# Side-chain changes in a minibinder against a bacterial monooxygenase

The starting design is a 69-residue minibinder that rests two helices against an antibiotic biosynthesis monooxygenase from a Deltaproteobacteria bacterium. All structures and binding outcomes here are predictions, with no measurements behind them.

Target: MSHITVRARCVVHPDALAPFKALVHQLSALVRAHDHGTLRYDWYFNEDETVCVLIEAYESSEATLAHLGVVAPHLGALFALCDVDFEVYGTPSPDLLAASASLPKRLFAPFELLRG

Starting design: MDEEERKILEIYRMQLEMFLSHREALAELIARTPAGSEDSRVFRRKYRMAERQIERLRRAIRELERALS

A model of the two together, with the target as the first chain:
């Protein structure tokens, strides 16, 4: 059972910054309230707030799937407000690969891990 | 076999929820964006793609529901 790390890079549409920030707060509140097994869920802006990066970490593929279920109803809104790409680090389970198949992502397998 | 099909059905339902939310958000953006602008063209293209995916997913869900009933 291995941790999953995800980096989501969001290029925010010029007219969408305020609703994007509001959605980020909503997503973070959902994770705080309902998503157990999330180890990290931190959003970072670049200097001019045109790009926002989310760093996510989960205990396992099952925790990642649970998170996806919690946020799925809102991901469509996110994709309307920005252009997103994802990088997934770890060894996602077949179930996680299937559930995330529609998301544009690049996969990075473990090579040298401090904790594992 | 029923377990595999139930997993696929849950995935399709999750994807459908995502595209429904996408379409709704795009409709709001289109309403507030000047017609003829590049942003408006981008939002409309995404809207049409979302509609195709919703139709595809609803059809696939109906077929799986029949197979499992």
């Amino acid at each position: 059972m291995s941790h999953i790390t995800v980096r989501a890079r969001c290029v925010v549409h010029p007219d969408a910054l305020a609703p994007f920030k509001a959605l980020v707060h909503q997503l973070s509140a959902l994770v705080r309230a309902h998503d157990h097994g999330t180890l990290r869920y931190d959003w970072y802006f670049n200097e001019d707030e045109t790009v926002c990066v989310l760093i996510e970490a989960y205990e396992s593929s099952e925790a990642t799937l649970a998170h996806l279920g919690v946020v799925a109803p809102h991901l469509g809104a996110l994709f309307a407000l920005c252009d997103v790409d994802f990088e997934v680090y770890g060894t996602p389970s077949p179930d996680l690969l299937a559930a995330s198949a529609s998301l544009p992502k690049r996969l990075f397998a473990p090579f040298e891990l401090l904790r594992g | 076999m029923d377990e595999e099909e139930r997993k696929i059905l849950e995935i399709y339902r999750m994807q459908l929820e995502m595209f429904l939310s996408h379409r709704e958000a795009l409709a709001e953006l289109i309403a507030r964006t000047p017609a003829g602008s590049e942003d408006s063209r981008v939002f409309r293209r995404k809207y049409r793609m979302a509609e195709r995916q919703i139709e595809r997913l609803r059809r696939a869900i109906r077929e799986l529901e029949r197979a499992l009933s």

The binder's first helix lays Ile11, Met14, Met18 and His22 along a largely nonpolar surface, while its Lys7 pairs with target Asp95. From the second helix, Phe43 meets target His13 and Lys46 pairs with target Asp83. Each mutant is built on and compared with the template, the best design so far.

## 1. Q15F/L29R

Binder Gln15 grazes target Ala98, Ala99 and Ser102, while Leu29 rests on target Ala80 and Leu81. Changing both brings a predicted loss. The mutant has no reliable pose, but a charged arginine plausibly suits that nonpolar patch poorly.

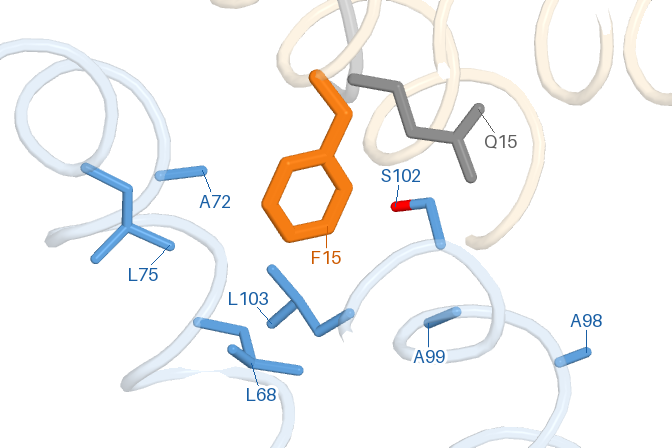
Q15F is shown near target Ala98, Ala99 and Ser102, with the old side chain gray, the new one orange and target residues blue. Here and below, any dashes link polar atoms that lie close in one sampled model; some don't hold up in repeat predictions, and the text doesn't count them.

## 2. L26Y/F43V

Binder Leu26 touches target Ala80, and Phe43 lies against target His13. This mutant is expected to be a weaker binder. Its placement is uncertain; tyrosine may crowd the alanine, or valine may fall short of the histidine.

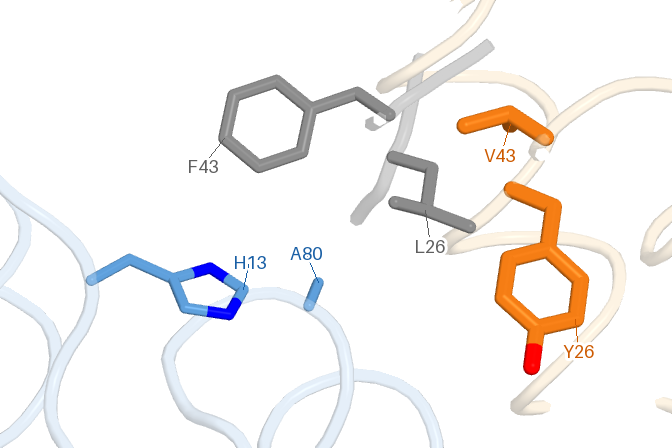
L26Y/F43V is shown with target His13 and Ala80.

## 3. M14L/S21Q

Binder Met14 sits among target Leu68, Ala72 and Ala99, and Ser21 hydrogen-bonds to the target backbone at Pro73 and Ala77. The result is a predicted loss, with no dependable pose. Leucine's branching or glutamine's length could be responsible.

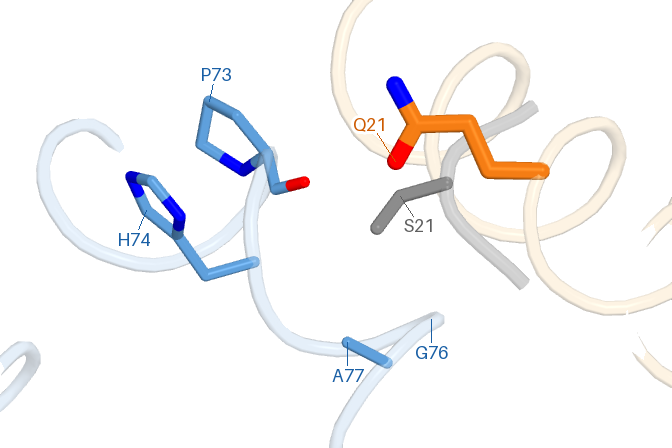
S21Q is shown with target Pro73, Gly76 and Ala77.

## 4. K7H/Q15H/R32H

Histidines replace binder Lys7, the partner of target Asp95, along with the lightly engaged Gln15 and Arg32, which has no lasting contact. Binding is predicted to weaken. The pose is unresolved, though a shorter, mostly neutral histidine would probably sacrifice the salt bridge.

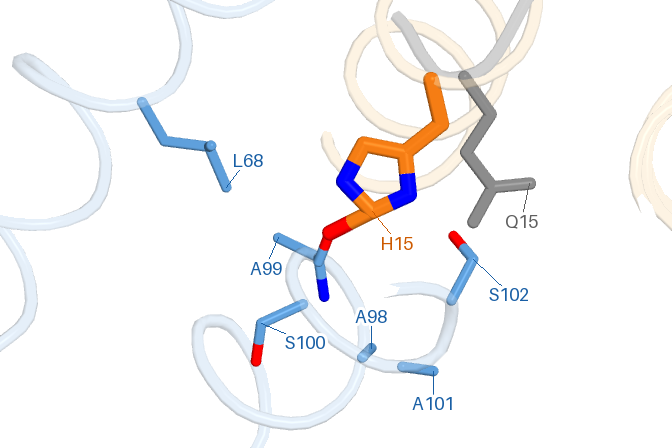
Q15H is shown with target Ala98, Ala99 and Ser102.

## 5. I11A/R32A

Binder Ile11 covers target Ala98 and Ala99, while Arg32 remains unengaged. Trimming both leaves predicted binding about the same, and the template stays. Binder Ala11 only skims those alanines, but Gln15 now meets target Ser102 and Lys46 bonds to the backbone of target Cys82, perhaps compensating.

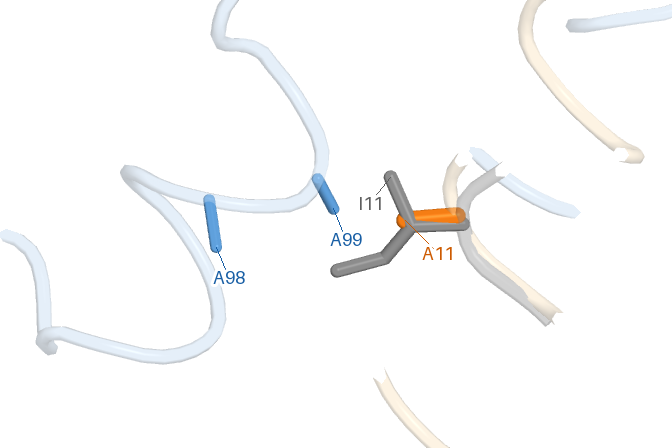
I11A is shown with target Ala98 and Ala99.

## 6. E17M/R32Y

Binder Glu17 brushes target Pro73, and Arg32 has no regular partner. Predicted binding is essentially unchanged, so neither change is kept. Binder Met17 settles against the proline, while Tyr32 stays free. An extra contact, probably at the interface's edge, need not help.

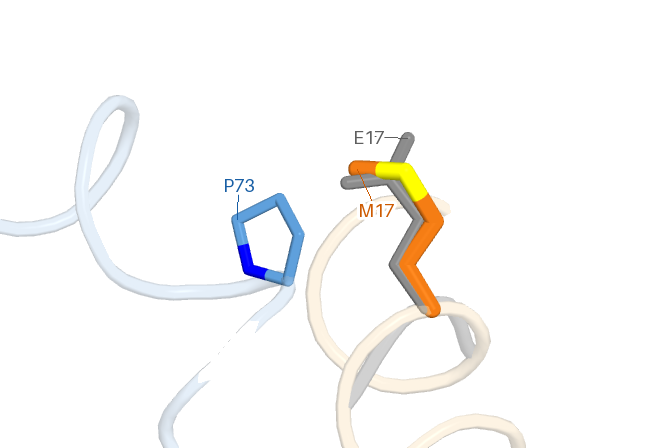
E17M is shown with target Pro73.

## 7. M14I/S21N/R32A

These changes replace binder Met14 in its nonpolar niche, Ser21 beside the target backbone, and the free Arg32. A predicted loss follows. With three changes and no trustworthy pose, this mutant alone cannot reveal the cause.

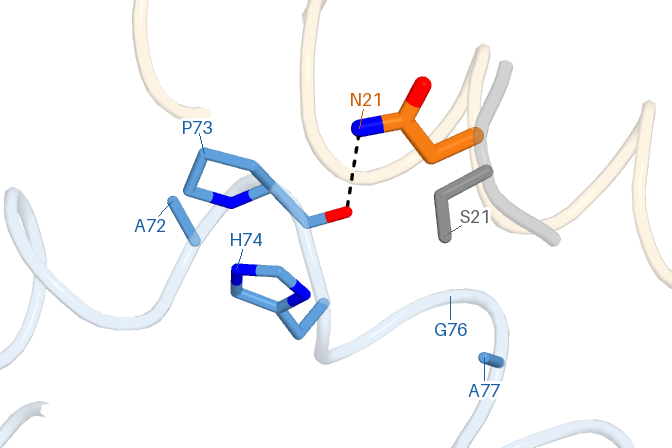
S21N is shown with target Ala72, Pro73 and Ala77.

## 8. S21N

Only binder Ser21 changes, the residue bonded to the backbone of target Pro73 and Ala77. The predicted gain is large, and this mutant becomes the template.

Binder Asn21 keeps just the bond to target Pro73, while His22 and Asp39 gain bonds to the backbone of target Ala80 and Asp15, respectively. Contacts with target Leu68 and Leu103 disappear, so the longer amide may reseat the binder more favorably overall. In hindsight, M14I is the likely liability in mutant 7, since R32A was tolerated in mutant 5.

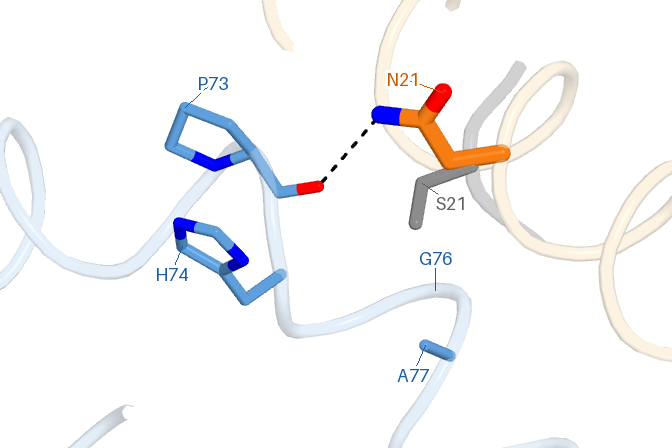
S21N is shown with target Pro73, Gly76 and Ala77.

## 9. D39E

Binder Asp39 touches target Asp15 and bonds to its backbone, despite their shared negative charge. Lengthening it causes a large predicted loss. No convincing pose emerges; glutamate may spoil the bond while keeping the repulsion.

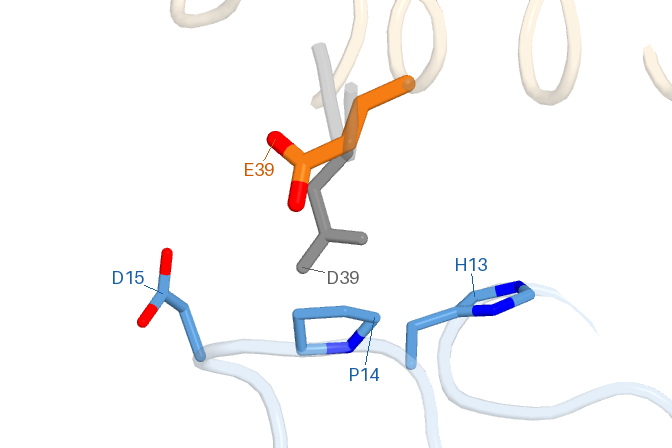
D39E is shown with target His13, Pro14 and Asp15.

## 10. K7R/D39R

Arginines replace binder Lys7, paired with target Asp95, and Asp39, beside target Asp15. The mutant is expected to be a much weaker binder. Both arginines nevertheless form salt bridges with those aspartates. Binder His22 loses its bond to target Ala80, but the contacts do not clearly explain so large a drop.

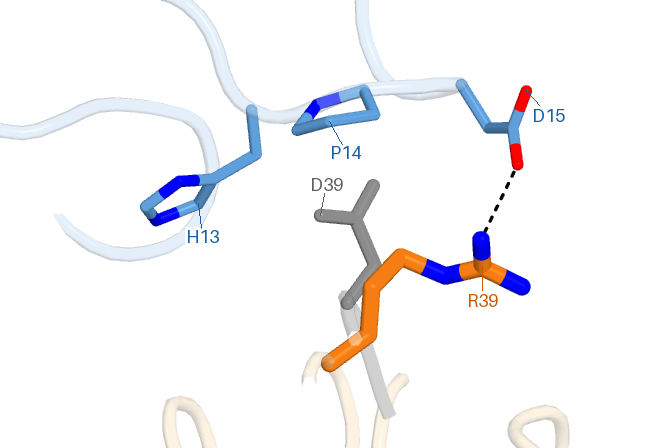
D39R is shown with target His13, Pro14 and Asp15.

## 11. I11L

Binder Ile11, lying over target Ala98 and Ala99, becomes its isomer leucine. The predicted loss is large, and the binder cannot be placed reliably. Because alanine was tolerated on the earlier template, an awkward fit of leucine's branched tip seems likelier than lost contact.

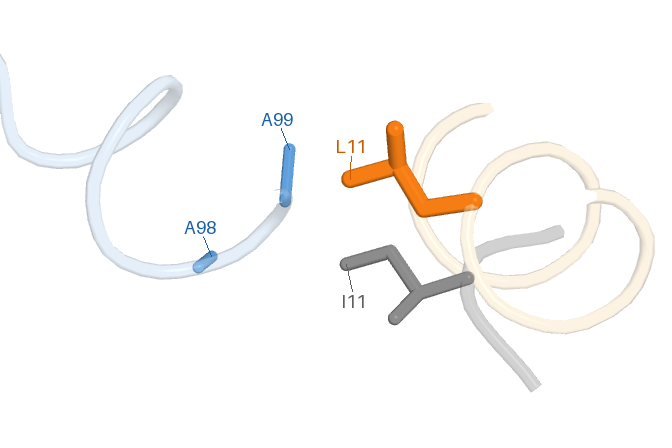
I11L is shown with target Ala98 and Ala99.

## 12. H22W/A25W

Binder His22 contacts target Gly76, Phe79 and Ala80, and Ala25 touches target Ala77. The tryptophans give a predicted loss. Binder Trp22 keeps the same neighbors, Trp25 also reaches target Leu81, and Asn21 moves its backbone bond from target Pro73 to Ala77. The bulk may push the helix out of its preferred position.

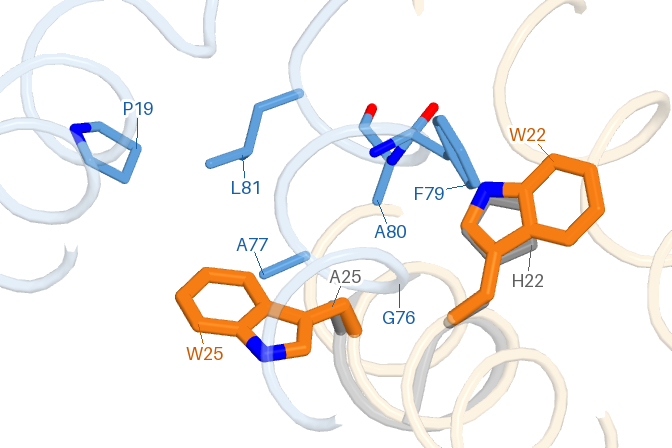
H22W/A25W is shown with target Gly76, Ala77, Phe79, Ala80 and Leu81.

## 13. F43I

Isoleucine replaces binder Phe43, whose ring leans on target His13. Predicted binding falls sharply, with no well-defined pose. Together with the valine in mutant 2, this suggests that the histidine favors a flat aromatic partner over a branched aliphatic one.

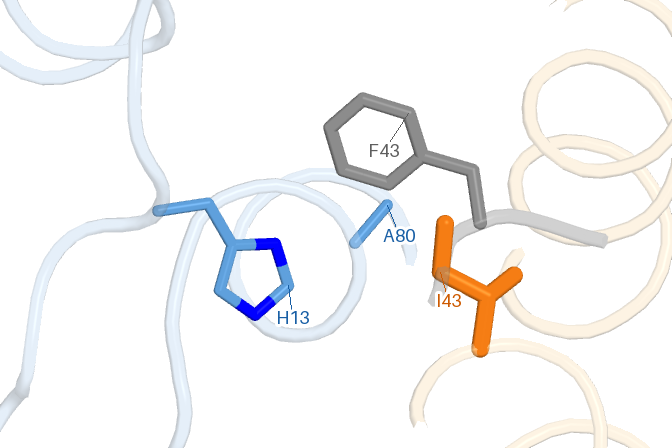
F43I is shown with target His13 and Ala80.

## 14. I11F/D39S

Binder Ile11 contacts target Ala98 and Ala99, and Asp39 sits against the like-charged target Asp15. This pair yields a predicted gain and joins S21N in the template.

Binder Phe11 keeps both alanine contacts and extends to target Leu65 and Asp95, while Ser39 only grazes target His13 and Asp15. The flat ring may fit where leucine could not, and serine probably relieves repulsion without adding bulk. Neither change is tested alone.

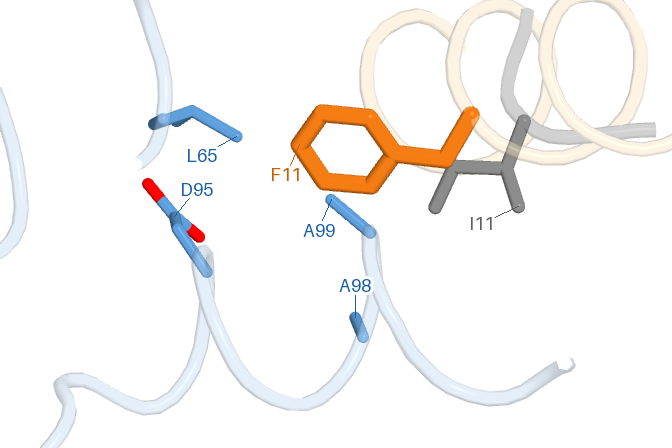
I11F is shown with target Leu65, Asp95, Ala98 and Ala99.

## 15. V42Y/F43Y

Binder Val42 scarcely reaches target His13, against which binder Phe43 rests. The mutant is expected to be a stronger binder and becomes the template.

Both tyrosines contact the histidine, with Tyr42 hydrogen-bonding to target Asp83 and Tyr43 to target Asp15. Binder Ser39 also gains a bond to the histidine. Hydroxyl-bearing rings seem to suit this polar patch, preserving aromatic contact while offering donors to its acids.

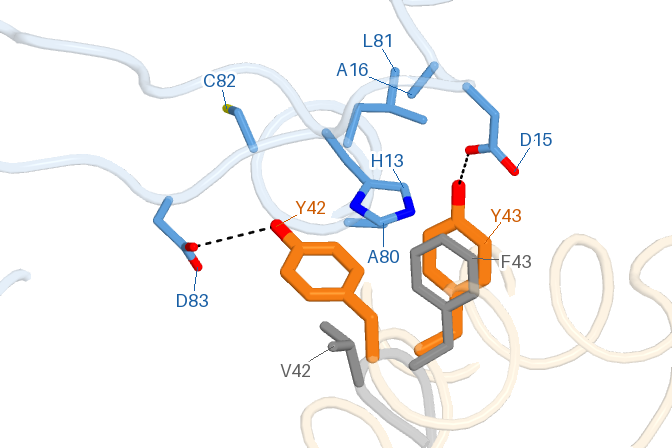
V42Y/F43Y is shown with target His13, Asp15 and Asp83.

## 16. M18I/H22M/Y42R

Binder Met18 touches target Leu75, Phe79 and Leu103; His22 lies over target Gly76, Phe79 and Ala80; and Tyr42 engages target His13 and Asp83. The outcome is a predicted gain, and all three changes are kept.

Binder Ile18 trades target Leu103 for Ala72, Met22 retains target Gly76 and Phe79, and Arg42 retains only target His13. Elsewhere, binder Gln15 gains a bond to the backbone of target Ser102, and Lys46 one to target His13. Better seating may outweigh the lost hydrogen bonds, but no single change can be credited.

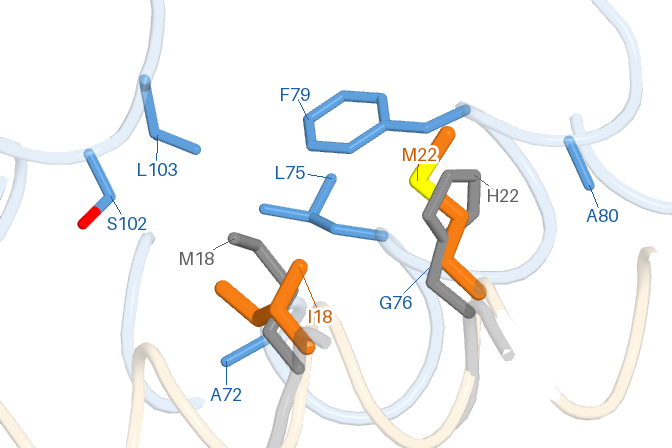
M18I/H22M is shown with target Ala72, Leu75, Gly76 and Phe79.

## What this target wants from a binder

The best design is mutant 16, carrying I11F/M18I/S21N/H22M/D39S/V42R/F43Y. It has a confidently modelled interface and is expected to be a far stronger binder than the start.

Final design: MDEEERKILEFYRMQLEIFLNMREALAELIARTPAGSESSRRYRRKYRMAERQIERLRRAIRELERALS

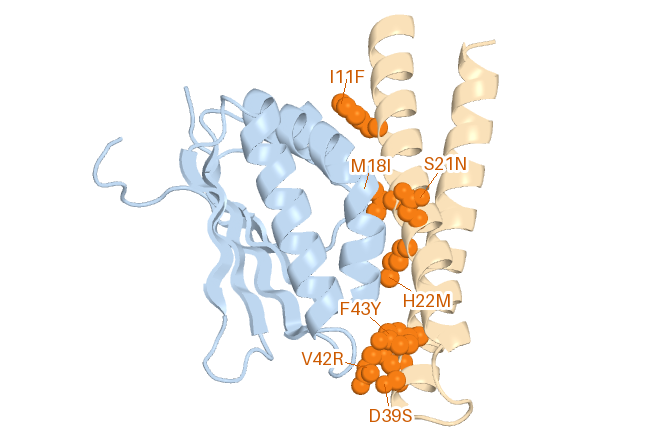
The final complex shows the target in pale blue, the binder in pale orange and the side chains that differ from the start as orange spheres.

On the binder's first helix, the predictions favor a nonpolar stripe: an aromatic ring at position 11, unbranched Met14, and medium-sized hydrophobic residues at 18 and 22 against target Phe79. Leu26 and Leu29 continue it over target Ala80. Polar groups complete this face, with Lys7 at target Asp95, Gln15 at target Ser102, and Asn21, the only improvement isolated as a single change, at the backbone of target Pro73.

On the second helix, they favor a small neutral residue at 39, an aromatic at 43 that can also bond to target Asp15, and Lys46 linking target His13 and Asp83.

They disfavor leucine at binder position 11, glutamate at 39 and branched aliphatic residues at 43. Less certainly, because the changes came in combination, they also argue against branching at 14, arginine at 39 and paired tryptophans at 22 and 25, even when such changes add contacts.